The target is a LysR family transcriptional regulator from Francisella tularensis, possibly a single domain of it.

Target sequence: MLYELKLFVAVINYGNLSAAGREFYLSPASISNKINALEEYYQTNLLRRTKRKIVPTKAGEKLYTTAI

Starting antibody Fv, with heavy (HC) and light (LC) chains each numbered sequentially: VH: EVQLQQSGPELVKPGASVKMSCKASGYTFTSFFMHWVKQKPGQGLEWIGYIVPLDGTTKYNEKFKGKATLTSDKSSSTAYMELSSLTSEDSAVYYCARLNHNSYWGQGTLVTVSA VL: DIVMTQSPATLSVTPGDRVSLSCRASQSDDLVVHWYRQKSHESPRLLIKYDSTLASGIPSRFSGSGSGSDFTLSINSVEPEDVGVYYCQNFNDDPYTFGSGTKLEIK

This is the structural model for those sequences.
């Protein structure tokens, strides 16, 4: 899960799937799939979506602090 | 530690242009947006735009299109803003900032436009 | 464009008071809002991120609440160092609009 953790951190740092995708050479759909896999591994939601923004949940905040 | 060091104050004449800098240290410059914010004396904060240093992508507040130009240099970890066709309305403190999950602001660059 | 209106414009309080600062968006819901404090002659400092998450190093007397288009910053026991101007920011992409500001003063 190290790759998915690095991707998760980048999504939060940018606050934007497209920008994270340019850094990791991934489409937004591929990023969403990898984040879903990470959430399945931890058995919790780590991100929530607003209309145009992705933001961390409380659990996501904790994981972010640990991952960095 | 994350630091954003901005260039010094500018005194300029109407109609001129000015280019200011924001040197980043303590983090991977290419992995974050760099935002720019205007604050006129005694007034609130106004978002100008951001640049993505990774690839040079920019986004501007519509009010500042044609006024502000954002660039960056990955090799020096420095972001730049140029203001063109200066008027007294451009007299302000200008901040660079790394926003979103954490917030780091430069100390501000004072621009004074005076005839 | 989204206008972020803060109220009151100025708030004068006594140390120990509980206060609430309002931030309302004009046209949109489902916003993400950050809150900042700017002390005199300083750069802004992040207090609350993502509507309600306390930023690193910020005292627990600060809290954020609200959703959609109505947001509140609360200070449960104001201290003298809390003097400054408080800004909310619509943190949705384009534009990243700041609110009009609330000045907090000590009586």
């Amino acid at each position: 899960m190290l790759y998915e953790l690095k991707l998760f951190v980048a999504v939060i740092n940018y606050g934007n799937l497209s920008a994270a995708g340019r850094e990791f050479y991934l489409s937004p759909a591929s990023i969403s799939n990898k984040i879903n896999a990470l959430e399945e591994y931890y058995q919790t939601n780590l991100l929530r979506r607003t209309k145009r923004k992705i933001v961390p949940t409380k659990a996501g905040e904790k994981l972010y602090t640990t991952a960095i | 530690e994350v630091q954003l060091q901005q260039s010094g104050p500018e005194l300029v004449k109407p109609g001129a242009s000015v280019k200011m800098s924001c040197k980043a240290s303590g983090y991977t410059f290419t992995s974050f947006f760099m935002h720019w914010v205007k604050q006129k004396p005694g007034q609130g904060l106004e978002w100008i735009g951001y640049i993505v240093p990774l690839d040079g992508t920019t986004k501007y507040n519509e009010k500042f299109k044609g006024k502000a130009t954002l660039t960056s240099d990955k090799s020096s970890s420095t972001a730049y803003m140029e203001l063109s066709s200066l008027t007294s309305e451009d007299s302000a403190v200008y901040y660079c900032a790394r926003l979103n999950h954490n917030s780091y602001w430069g100390q501000g660059t004072l621009v004074t436009v005076s005839a | 464009d989204i206008v972020m209106t803060q109220s009151p414009a100025t708030l004068s309080v006594t140390p120990g008071d509980r206060v609430s600062l309002s931030c309302r968006a004009s046209q949109s819901d489902d916003l993400v809002v950050h809150w900042y404090r700017q002390k005199s002659h300083e750069s802004p400092r992040l207090l609350i991120k993502y509507d309600s998450t306390l930023a690193s190093g910020i005292p627990s007397r600060f809290s954020g609440s609200g959703s959609g288009s109505d947001f509140t910053l609360s200070i449960n026991s104001v201290e003298p160092e809390d003097v400054g101007v408080y800004y909310c920011q619509n943190f949705n992409d384009d534009p990243y609009t700041f609110g009009s500001g609330t000045k907090l003063e000590i009586k």

All structures and binding effects here are computed predictions, and none has been tested experimentally.

The first candidate combined LC D30N, K49Y and Y50R, which hurt predicted binding badly. In the parent, LC D30 lay against target T50 and K51, LC K49 formed a salt bridge with target E61, and LC Y50 rested on target V55, P56 and E61. The candidate could not be placed reliably, so losing the bridge or the aromatic ring are only possible causes.

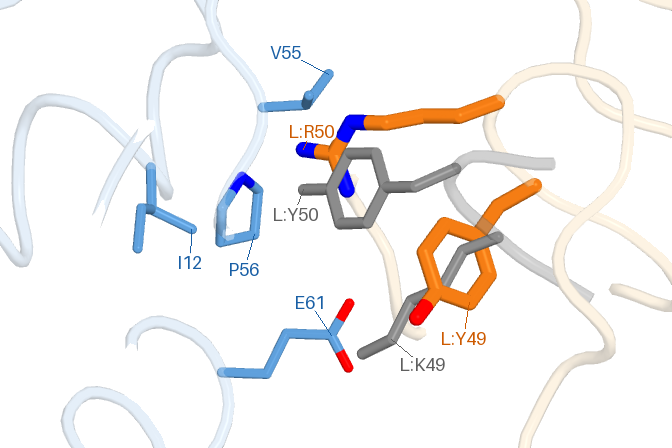
LC Y50R and K49Y near target I12, V55, P56 and E61, with old side chains gray, new ones orange and target residues blue. Here and below, any dashes link polar atoms that lie close in one sampled model; only those that persist from model to model count as bonds in the text.

With HC S31D, the modeled grip on the target loosened. The serine had only grazed target N13, Y14 and E23. The aspartate put a negative charge near E23, where repulsion is a likely cost, and HC L54 and D55 stopped packing against target R22.

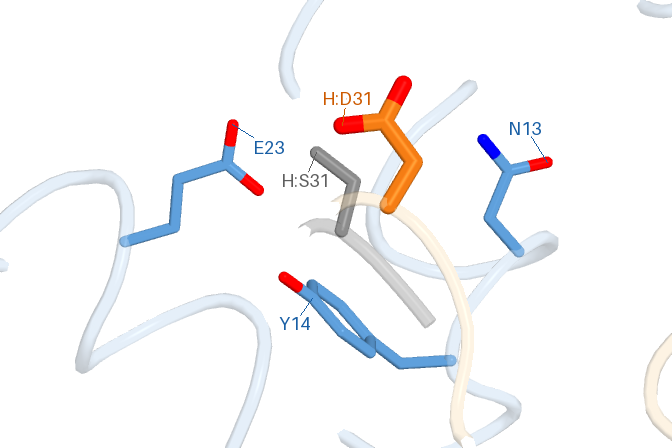
HC S31D with target N13, Y14 and E23.

For HC F33I, predicted association was on par with the parent. Phenylalanine had covered target Y14, N16 and A19, while isoleucine reached only Y14. HC L54 also slipped off target R22, and LC D29 lost its bridge to target K51. A smaller hydrophobic side chain on Y14 was apparently enough, though the change was not kept.

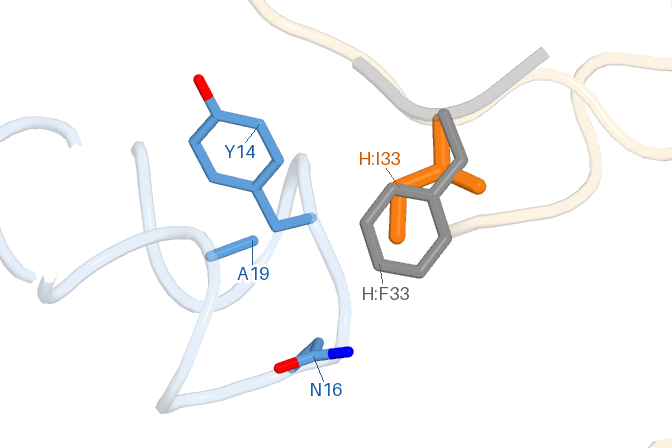
HC F33I with target Y14, N16 and A19.

With LC D30G, predicted association seemed to hold. The aspartate had packed against target T50 and K51 and hydrogen bonded to the K51 backbone. Glycine made a backbone hydrogen bond to T50 instead, suggesting that this side chain was dispensable. The parent stayed as it was.

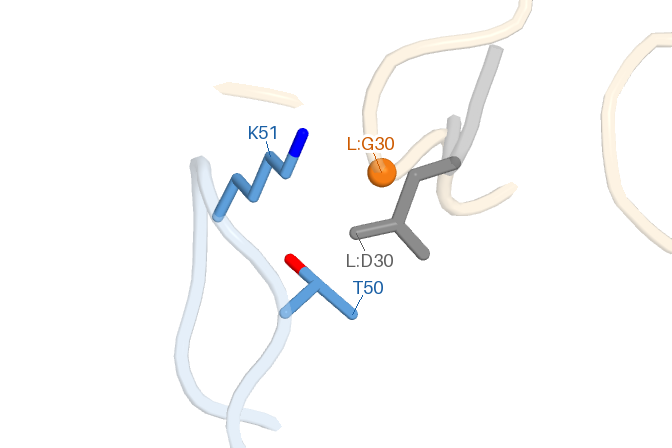
LC D30G with target T50 and K51.

LC D30R, Y50F and T53A together likely made a much looser binder. No dependable pose emerged. Arginine at LC 30 could have been repelled by target K51, but the changes also removed the LC Y50 hydroxyl and trimmed LC T53, which had touched target E61.

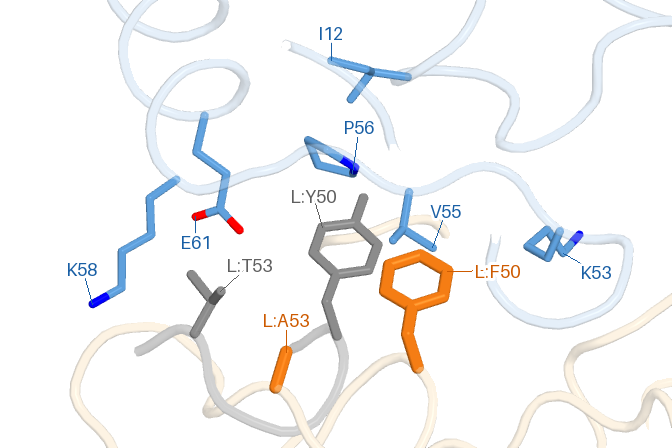
LC Y50F and T53A with target V55, P56, K58 and E61.

Binding was modeled for HC H101Y with LC Y50R and D93P, which hurt it greatly. HC H101 had rested on target I12 and Y64, and LC Y50 on the target's V55 and P56 patch, while LC D93 only brushed target N16. With the new pose uncertain, no single change could be blamed.

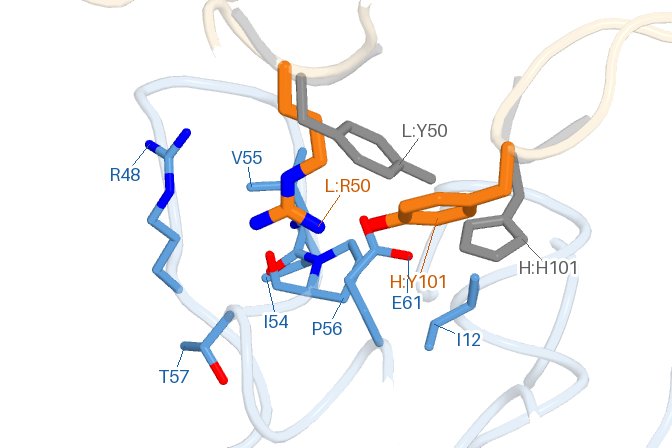
LC Y50R and HC H101Y, overlaid on the parent's pose, near target I12, V55, P56 and E61.

The predicted grip of the candidate with HC N100I, HC H101I and LC F91Y loosened sharply. HC N100 had skimmed target I12 through G15 and K53, and LC F91 had packed against K53. Isoleucine side chains cannot hydrogen bond, which may have mattered at HC 100 and 101, but the model was too uncertain to tell.

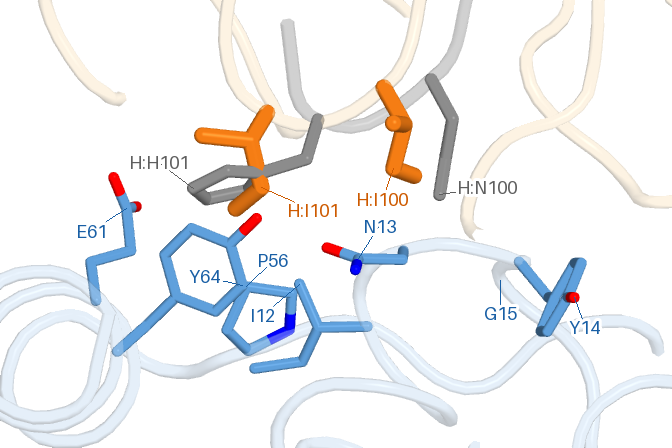
HC H101I and N100I with target I12, N13, Y14, G15 and Y64.

For HC F32Y, T57W and H101K, predicted association was strongly disfavored relative to the parent. HC F32 had packed on target N13, and HC T57 had been at the fringe of target R22. Lysine may suit target I12 and Y64 less well than the histidine ring did, though there was no trustworthy pose to check.

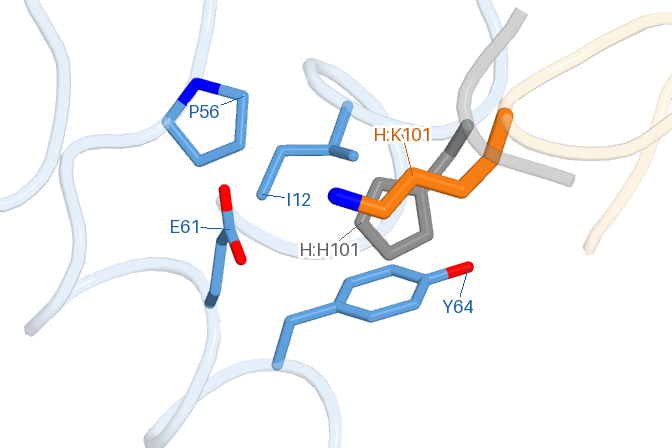
HC H101K with target I12, P56, E61 and Y64.

With HC F33W, predicted association seemed to deteriorate severely, and the binding mode became unclear. Since isoleucine had been tolerated here, the larger indole was probably too bulky for the space by target Y14, N16 and A19.

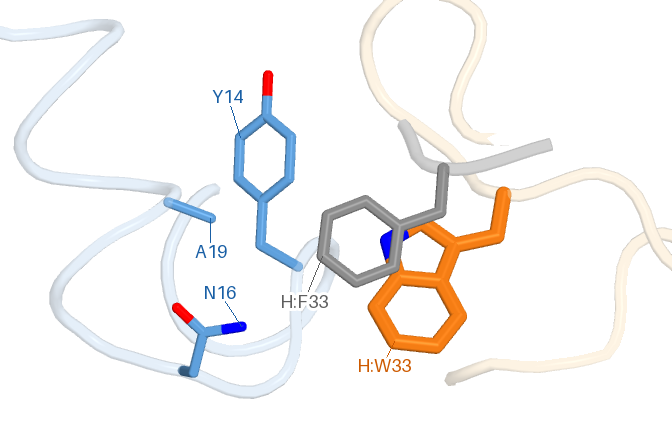
HC F33W with target Y14, N16 and A19.

LC S52D likely made a tighter binder. Serine had hardly reached target K58, whereas aspartate formed a salt bridge with it. A marginal contact thus became a charge pair, which plausibly explains the gain. This candidate became the parent.

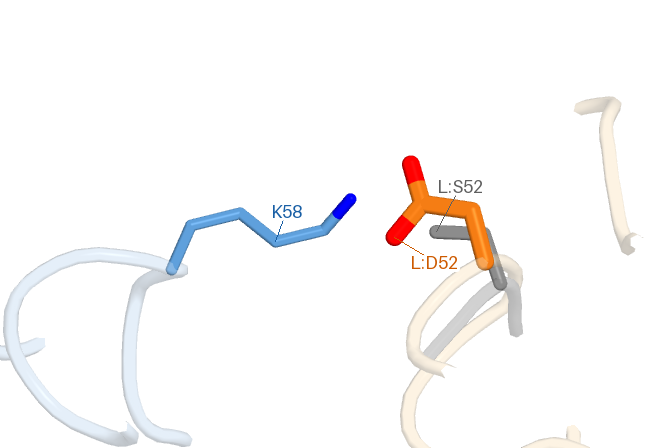
LC S52D with target K58.

Binding was modeled for HC N102D with LC F91D and N92S, which helped it. LC D91 kept the packing on target K53 and added a salt bridge. LC S92 only grazed target R52, where asparagine had packed, and HC 102 had no lasting contact before or after. HC H101 also gained packing on target E61, and LC D29 on target K51. The new bridge is an appealing explanation, but it was never tested alone. All three changes were carried forward.

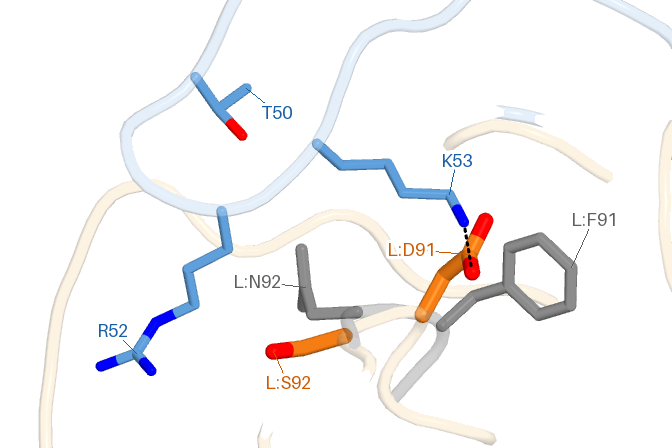
LC N92S and F91D with target T50, R52 and K53.

With LC D29L, the modeled grip loosened markedly. Aspartate had packed and paired with target K51, while leucine lay against target R52. The loop's contacts shifted, with LC D30 leaving target T50 to pair with R48 and LC L31 settling on target R48 and V55. HC F33 lost target N16, and HC N100 lost a hydrogen bond to the target Y14 backbone. The cost probably went beyond the K51 bridge, which the HC F33I candidate had lost without penalty.

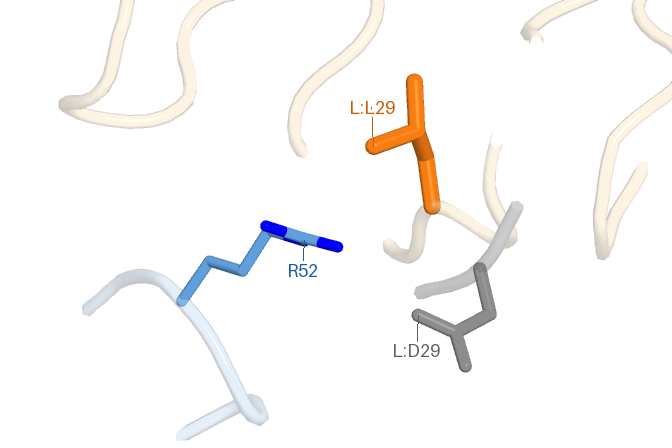
LC D29L near target R52, with the parent overlaid on the new pose.

For LC Y50F, predicted association was disfavored relative to the parent. Both rings packed on target V55 and P56. Elsewhere, LC T53 gained a hydrogen bond to target K58 and LC D29 lost its packing on target K51. The hydroxyl seemed to matter, but the contacts did not show why.

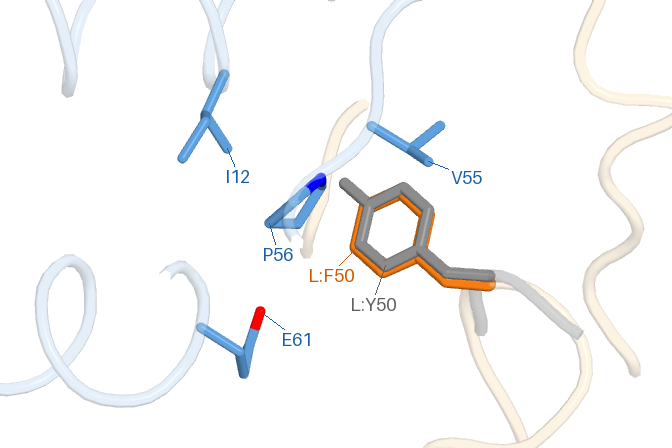
LC Y50F with target I12, V55, P56 and E61.

With HC F32S, predicted association seemed to deteriorate greatly. Phenylalanine had packed on target N13, but serine merely brushed N13 and Y14. HC F33 lost target N16 and LC D29 lost its packing on target K51. New links from LC D29 to target R52 and LC T53 to target K58 did not compensate. The ring's bulk probably helped seat this loop.

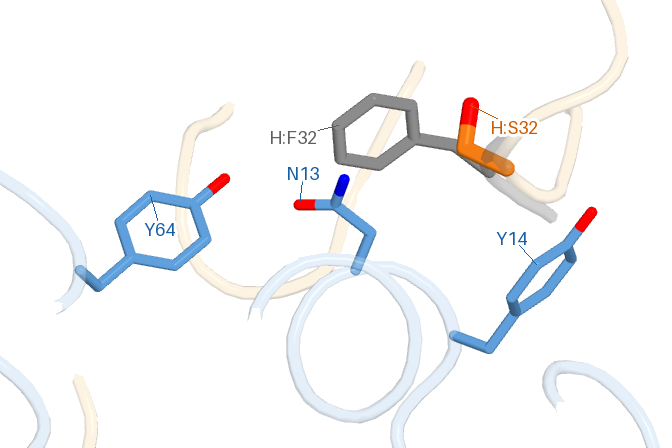
HC F32S with target N13, Y14 and Y64.

HC F32L, F33L and N100Y together likely made a far looser binder. They removed the rings on target N13 and Y14 and replaced the asparagine bonded to the Y14 backbone with a much larger residue. No convincing pose was found, so their separate effects remained unknown.

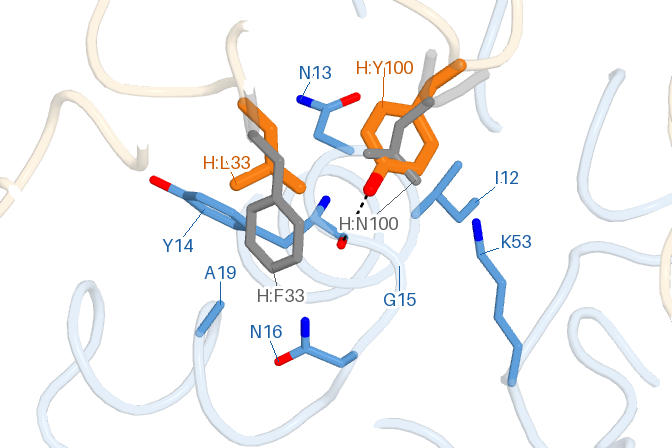
HC N100Y and F33L with target N13, Y14, N16 and A19.

Binding was modeled for LC L31K, which hurt it. Leucine had made no persistent contact, and lysine just reached target R48, while LC D29 lost its packing on target K51. Added positive charge was probably unwelcome beside this basic stretch of the target.

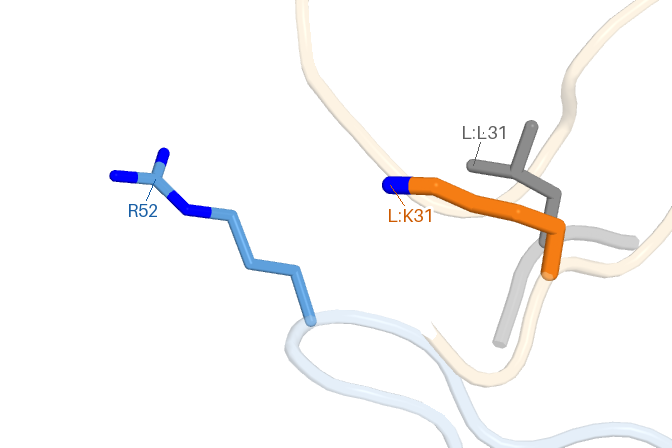
LC L31K near target R52.

With HC F32Y, F33Y and L54F, the predicted grip loosened. The tyrosines kept packing on target N13 and Y14 and added hydrogen bonds to N13 and the Y14 backbone, but HC 33 no longer covered target N16 and A19. HC F54 touched target E23 but not R22, and HC D55 also lost its packing on R22. HC S31 gained a bond to E23, HC N100 switched from the Y14 backbone to that of N13, and LC D52 lost a backbone bond to target K58. The new hydrogen bonds apparently did not repay these losses.

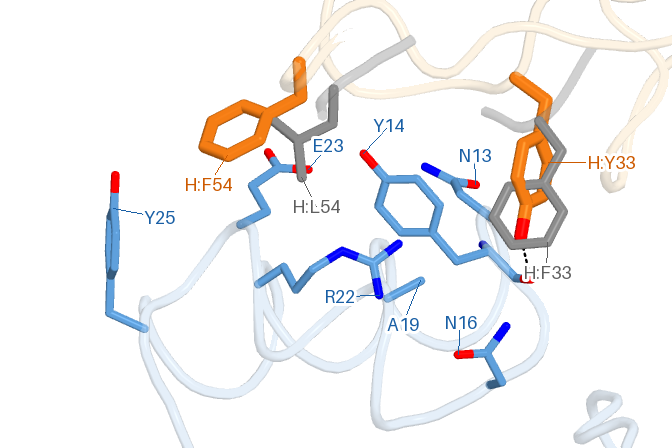
HC F33Y and L54F with target Y14, N16, A19, R22 and E23.

For HC F33Y with LC D29S and Y96M, predicted association was heavily disfavored. HC Y33 stayed on target Y14 and hydrogen bonded to N16, but left A19. LC S29 traded the target K51 bridge for a hydrogen bond to R52, and LC M96 lost tyrosine's faint contact with target K53. Despite some gains elsewhere, the LC D51 bridge to target R48, HC D55 packing on target R22 and the HC N100 bond to target Y14 all disappeared. Weaker charge pairing may have contributed.

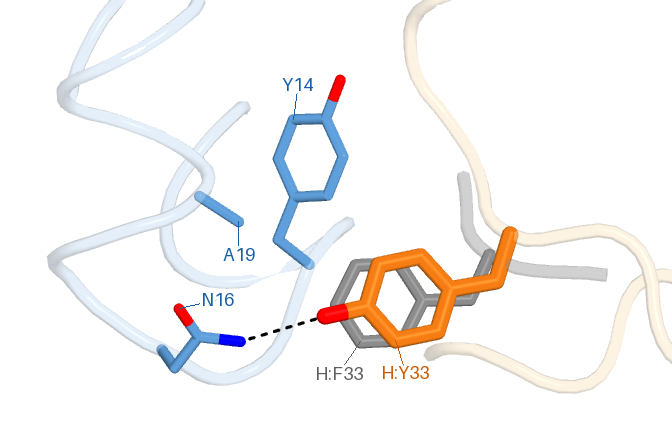
HC F33Y with target Y14, N16 and A19.

The best design carried HC N102D and LC S52D, F91D and N92S. It was predicted to bind much better than the starting antibody, with a confidently modeled interface.

Final sequence: VH: EVQLQQSGPELVKPGASVKMSCKASGYTFTSFFMHWVKQKPGQGLEWIGYIVPLDGTTKYNEKFKGKATLTSDKSSSTAYMELSSLTSEDSAVYYCARLNHDSYWGQGTLVTVSA VL: DIVMTQSPATLSVTPGDRVSLSCRASQSDDLVVHWYRQKSHESPRLLIKYDDTLASGIPSRFSGSGSGSDFTLSINSVEPEDVGVYYCQNDSDDPYTFGSGTKLEIK

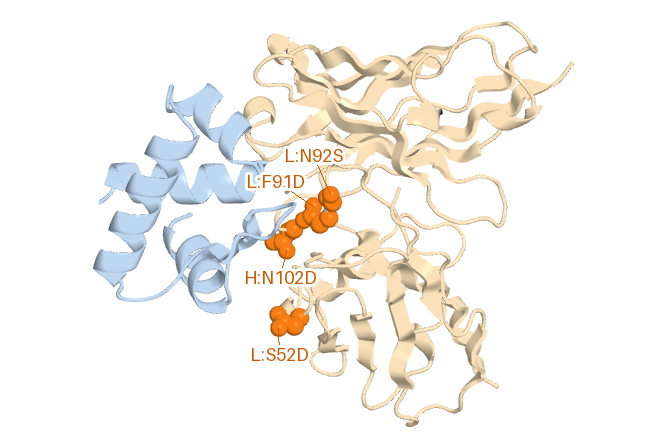
The final complex, with the target pale blue, the binder pale orange and side chains that differ from the start as orange spheres.

The predictions favor a binder that meets this target's basic residues with aspartates: LC D29 for K51, LC D51 for R48, LC D52 for K58, LC D91 for K53 and HC D55 for R22. Single changes support LC 29 and 52 most directly. The target's acidic E61 is met by LC K49 and HC H101, and the latter also covers target I12 and Y64.

For packing, they favor a bulky ring at HC 32 against target N13, phenylalanine or isoleucine at HC 33 against target Y14, and tyrosine at LC 50 over target V55 and P56. HC N100 bonds to the target Y14 backbone, though it was only ever changed in combination, and LC 30 can do without its side chain. They disfavor an acid at HC 31 near target E23, lysine at LC 31, leucine at LC 29, serine at HC 32, tryptophan at HC 33, and extra hydrogen bonds gained at the expense of existing packing and salt bridges.